Changing a nanobody against a Rhododendron S-protein homolog

The starting design was a 115-residue nanobody modelled against an S-protein homolog from Rhododendron, with its loops lying across a largely aromatic surface of strands. Every structure and binding outcome here was estimated by computation, and none was measured.

Target sequence: MSYHTNHVLLLALTLMAMHQSPVAKSVTLAIGSVFIFNQVPGPLNIHCQSDHKDFGPRTLPPFDVLEWNVSIVIGKTEVYSCDMSSGNLHGRFDLFDSRTDWNTERCGIKNFDCSWKVAEDGVFLFSAKKGDYVVQYPWSK

Starting nanobody: QVQLVESGGGLVQAGGSLRLSCAASGFEYPPVIAAWYRQAPGKEREWVAAIDVKSGSTKYADSVKGRFTISRDNAKNTVYLQMNSLKPEDTAVYYCYVLLPRLYWGQGTQVTVSA

Numbering runs sequentially along each chain, without an antibody scheme. The binder's I33, W47, A50, K59 and Y97 gathered around target F63, while L99 and L103 in CDR3 covered target F37. Binder Y29 and P101 rested against target F126, and binder K54 and R102 formed salt bridges with target D132 and D113, respectively. Each candidate was made from the baseline, the best design so far, and compared with it. All mutations were in the binder.

The first candidate combined Y to H at position 29, K to E at 59 and L to K at 99. It was a far poorer predicted binder, with no reliable placement on the target. L99 had touched target F37, K117 and Y133, so lysine may have brought a charge into greasy surroundings beside another positive charge.

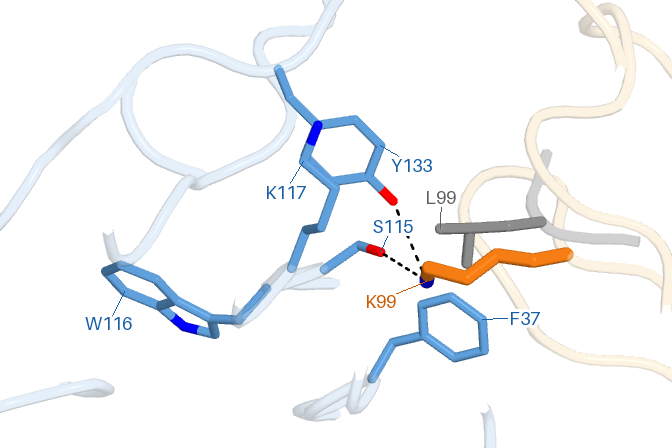
L to K at position 99 near target F37, K117 and Y133, with the old side chain gray, the new one orange and target residues blue. In every panel, a dashed line is a polar contact in that particular model; the text goes by what most predictions agree on, which may be fewer bonds.

With L to D at position 100, P to L at 101 and L to P at 103, predicted affinity decreased sharply. The model could not settle on a complex. Consecutive stretches of CDR3 had changed together, including residues touching target F126, F37 and V65, so the cause remained unclear.

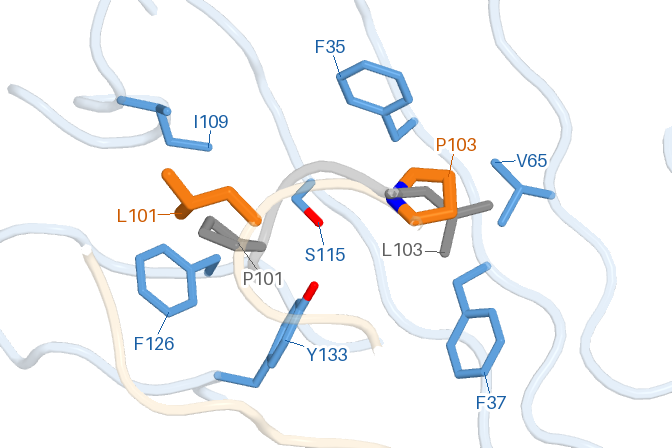
P to L at position 101 and L to P at 103, near target F37, V65 and F126.

R to I at position 102 left predicted affinity about the same, and the baseline stayed. Isoleucine gave up the contact with target F35 and the salt bridge to D113, which it only grazed. Neither interaction seemed essential.

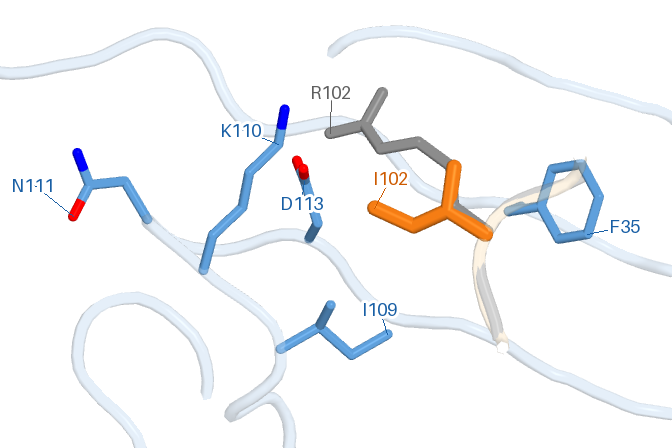
R to I at position 102, near target F35 and D113.

Y to R at position 29, V to S at 32, R to Q at 102 and L to V at 103 together weakened the modelled interaction. R29 kept target F126 but lost A128 and G131, S32 hardly reached Y133, and V103 lost F37. Q102 kept F35 without the salt bridge. Thinner coverage of the aromatic surface was a plausible cause.

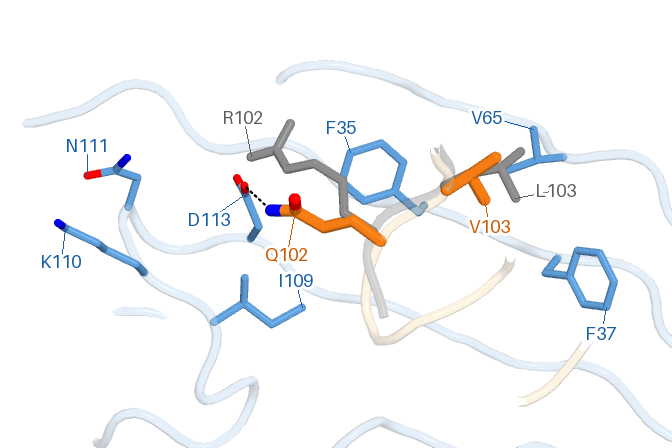
R to Q at position 102 and L to V at 103, near target F35, F37, V65 and D113.

The next candidate carried Y to F at position 29, L to F at 99, R to N at 102 and L to W at 103, and was computed to be highly unfavorable. No dependable binding arrangement emerged. Enlarging both leucines beside target F37 may have crowded it.

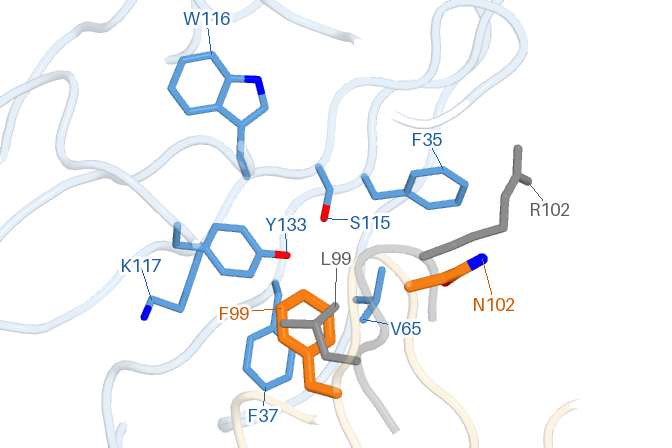
L to F at position 99 and R to N at 102, near target F35, F37 and Y133.

For Y to L at position 29, K to I at 59 and L to Q at 99, the predicted effect was strongly negative. The binder's placement was again uncertain. Polar glutamine may have been a poor partner for target F37, though the residues touching target F126 and F63 had changed too.

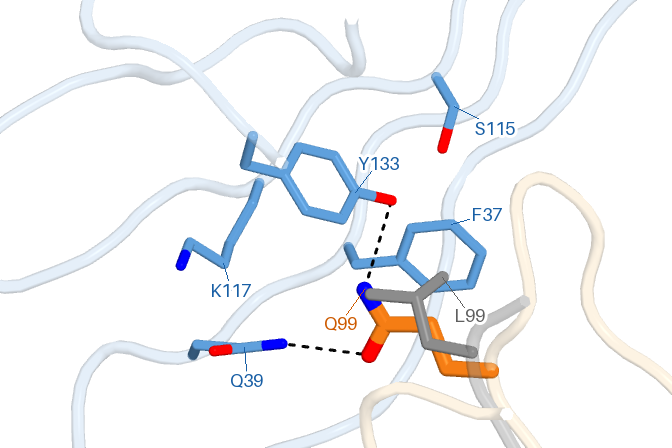
L to Q at position 99, near target F37, K117 and Y133.

I to V at position 33, in CDR1, increased predicted affinity and became the baseline. Valine kept target F37 and F63 and added Q39, while binder D52 gained a hydrogen bond to Q39. Removing a methyl group may have let the surfaces settle together.

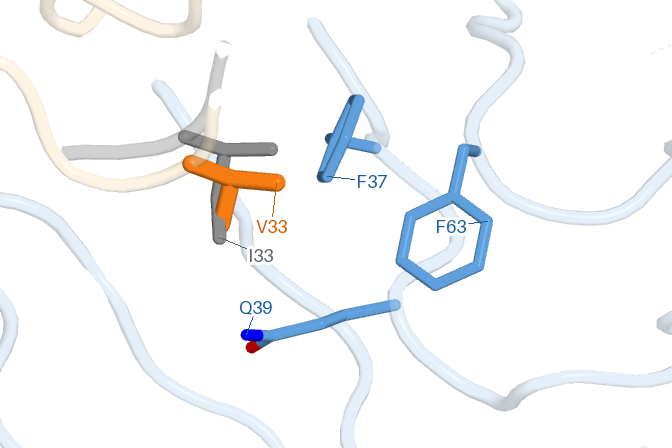
I to V at position 33, near target F37, Q39 and F63.

L to Q at position 100 gave a better predicted binder and was carried forward. Leucine had made no lasting contact, whereas glutamine lay against target F126, although binder P101 stopped packing with target Y133. A polar tip may suit this apparently peripheral position.

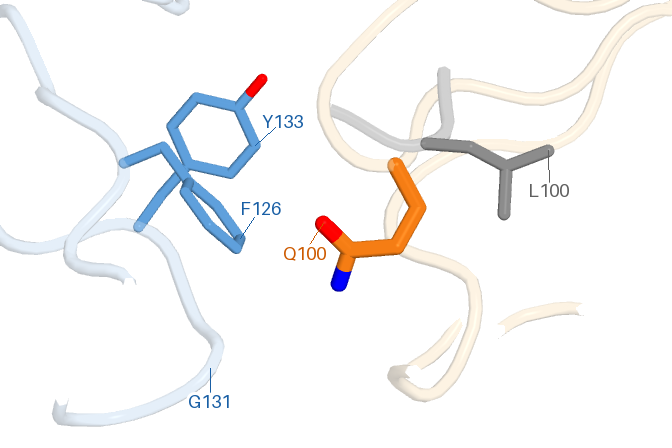
L to Q at position 100, near target F126 and Y133.

Combining D to G at position 52, Y to D at 97 and R to K at 102 made the modelled interaction much weaker, and no trustworthy complex was found. The mutations removed the side chains that had hydrogen-bonded to target Q39 and the F63 backbone, which probably mattered more than the conservative lysine.

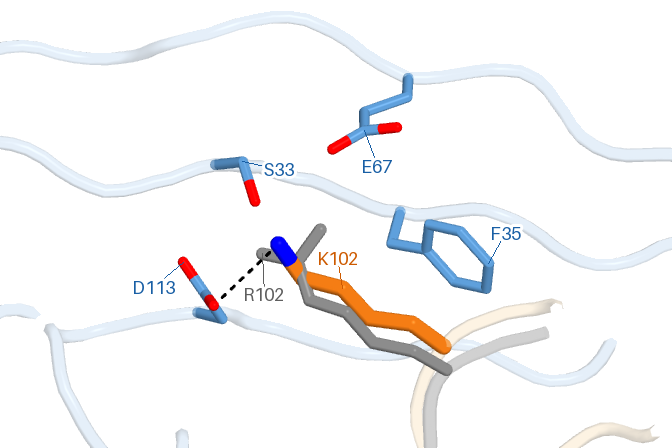
R to K at position 102, near target F35 and D113.

Y to R at position 29, A to M at 34, L to F at 99 and P to L at 101 had a positive predicted effect, and all entered the baseline. F99 kept target F37 and Y133 and traded K117 for V65. L101 kept F126 and the backbone hydrogen bond to S115, and now also leaned on S115. R29 held only F126, M34 made no stable contact, and binder Q100 left F126. Fuller hydrophobic coverage by CDR3 may explain the gain. Most of these mutations had appeared in rejected candidates, showing how little a group's result says about each member.

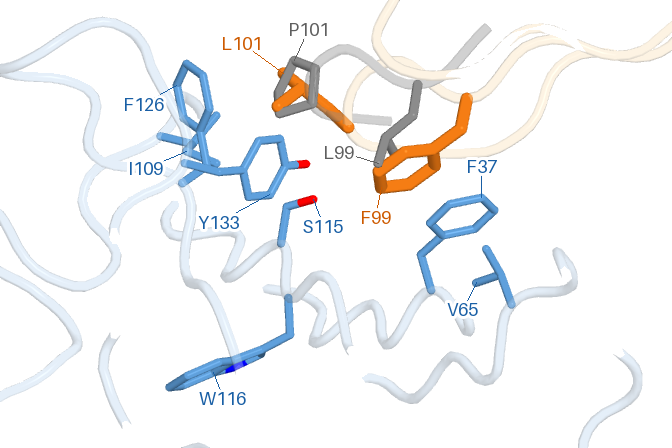
L to F at position 99 and P to L at 101, near target F37, V65, S115 and F126.

R back to Y at position 29, S to T at 55 and L to P at 103 were computed to be favorable and formed the new baseline. Y29 regained target G131, while T55 stayed clear of the target. P103 kept V65 and exchanged F37 and D64 for F35. The binder's framework Y37 moved its hydrogen bond from the target P62 backbone to D64, suggesting a shift in seating that no single mutation could be credited with.

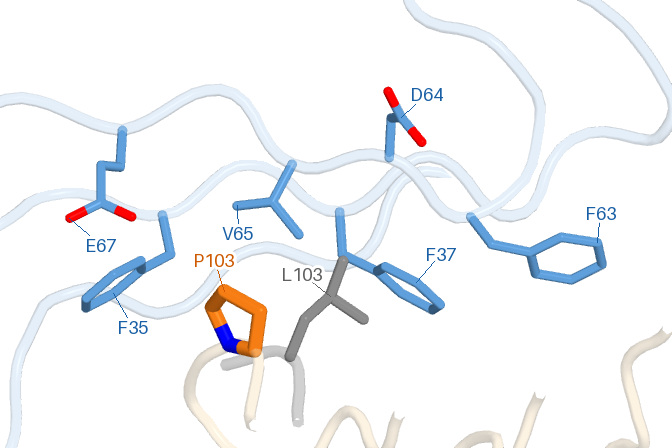
L to P at position 103, near target F35, F37, D64 and V65.

Predicted affinity fell steeply with Y to I at position 97, F to G at 99 and R to K at 102. I97 lost the hydrogen bond to the target F63 backbone, and G99 scarcely met F37, while K102 kept F35. A new salt bridge from binder R45 to target D64 apparently could not make up for the missing rings.

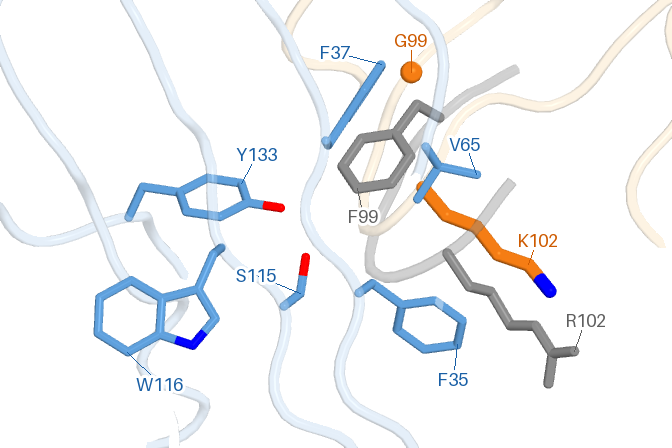
F to G at position 99 and R to K at 102, near target F35, F37 and V65.

V to I at position 32, L to F at 101 and P to G at 103 produced a much poorer predicted binder. I32 added target F37, and F101 packed against Y133 but lost its backbone hydrogen bond there. G103 left V65, and binder Y97 lost its bond to target F63. Added bulk or glycine's flexibility may have unseated CDR3.

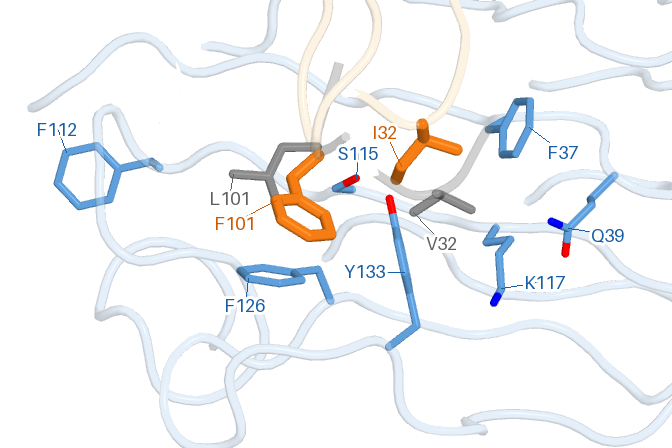
L to F at position 101 and V to I at 32, near target F37, F126 and Y133.

F to R at position 99 alone had a strongly negative predicted effect. Arginine kept target F37 and hydrogen-bonded to Q39 and Y133, but lost V65. Binder Y97 and L101 also lost their bonds to target F63 and Y133, respectively. New polar contacts seemed a poor exchange for a fitted ring.

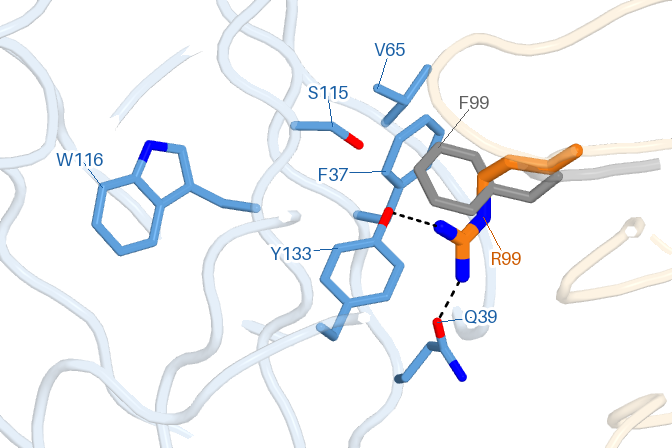
F to R at position 99, near target F37, Q39, V65 and Y133.

V to Q at position 33, Y to V at 97 and R to L at 102 greatly weakened the modelled interaction, leaving the binding geometry unresolved. Likely liabilities were a polar group between target F37 and F63 and the loss of the tyrosine hydroxyl.

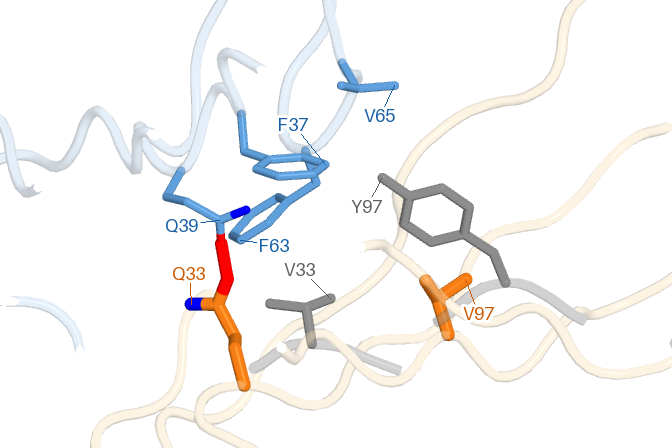
V to Q at position 33 and Y to V at 97, near target F37 and F63.

V to L at position 33 was computed to be roughly neutral, so valine stayed. Leucine touched the same target F37 and F63. Since it matched isoleucine in size, the earlier gain from valine may have reflected shape or the surrounding residues as much as volume.

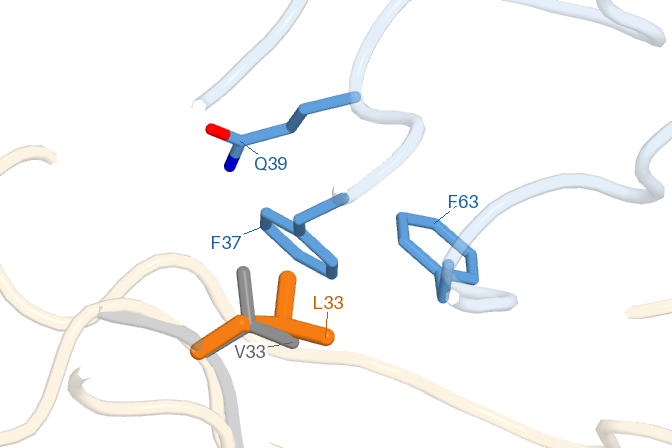
V to L at position 33, near target F37 and F63.

F back to L at position 99 decreased predicted affinity greatly. Leucine kept target F37 but missed V65, and binder L101 lost its backbone bond to target Y133. This isolated the value of phenylalanine in this baseline, where being hydrophobic was evidently not enough.

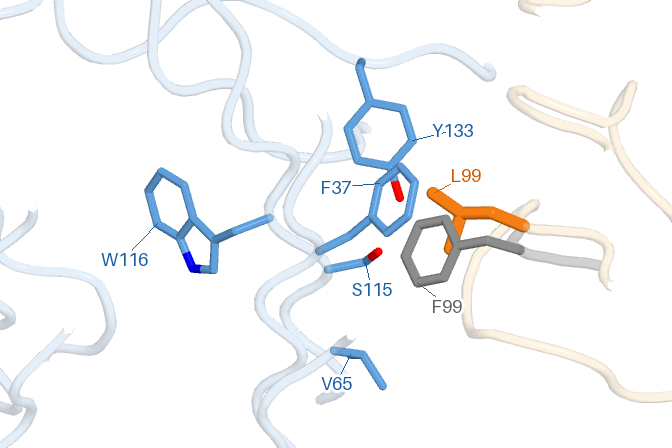
F to L at position 99, near target F37, V65 and Y133.

V to F at position 32, K to N at 54, Q to L at 100 and R to L at 102 were computed to be very unfavorable. N54 lost the salt bridge to target D132, L100 made no lasting contact, and L102 kept F35. F32 reached target F126 while binder Y29 lost both F126 and G131, suggesting that one ring displaced the other.

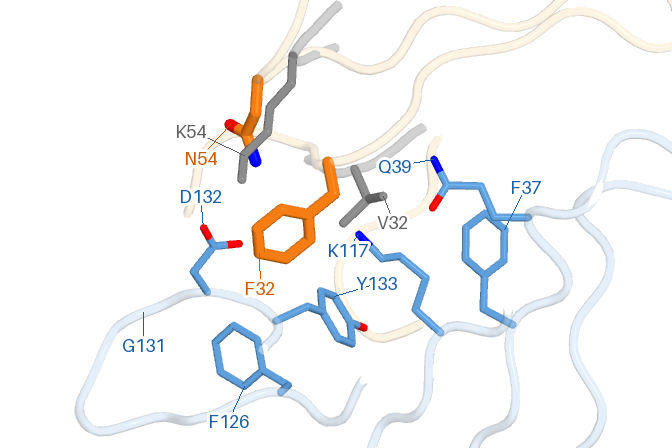
V to F at position 32 and K to N at 54, near target F126, D132 and Y133.

The best design overall was the baseline established with Y29, T55 and P103. It differed from the start by V33, M34, T55, F99, Q100, L101 and P103, and was a far better predicted binder with a confidently modelled interface.

Final nanobody: QVQLVESGGGLVQAGGSLRLSCAASGFEYPPVVMAWYRQAPGKEREWVAAIDVKTGSTKYADSVKGRFTISRDNAKNTVYLQMNSLKPEDTAVYYCYVFQLRPYWGQGTQVTVSA

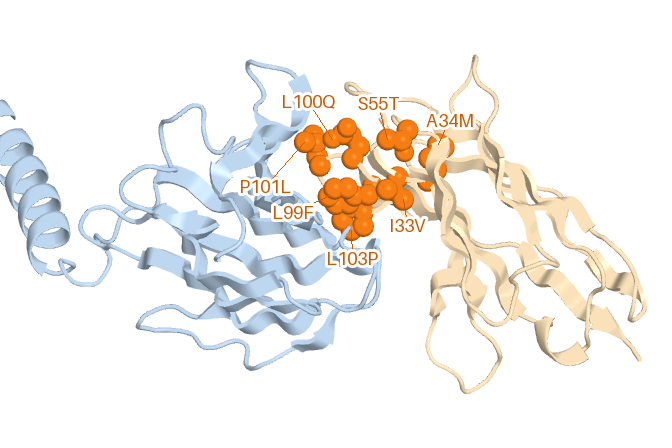
The whole final complex, with the target pale blue, the binder pale orange and side chains that differ from the start as orange spheres.

Against this target, the predictions favored close hydrophobic coverage of its aromatic residues. The clearest preferences were phenylalanine at binder position 99, spanning target F37 and V65, and valine or leucine at 33, between target F37 and F63. Glutamine was favored over leucine at 100, while 102 appeared tolerant. With support only from combined mutations, the predictions also favored binder Y29 and L101 on target F126, a compact V32 on Y133, and P103 on F35 and V65. They favored keeping the polar links from binder Y97 to the target F63 backbone, D52 to Q39 and K54 to D132. They argued against charged or smaller residues at 99 and, less conclusively, against replacing Y97, a polar residue at 33, extra bulk at 32 or glycine at 103.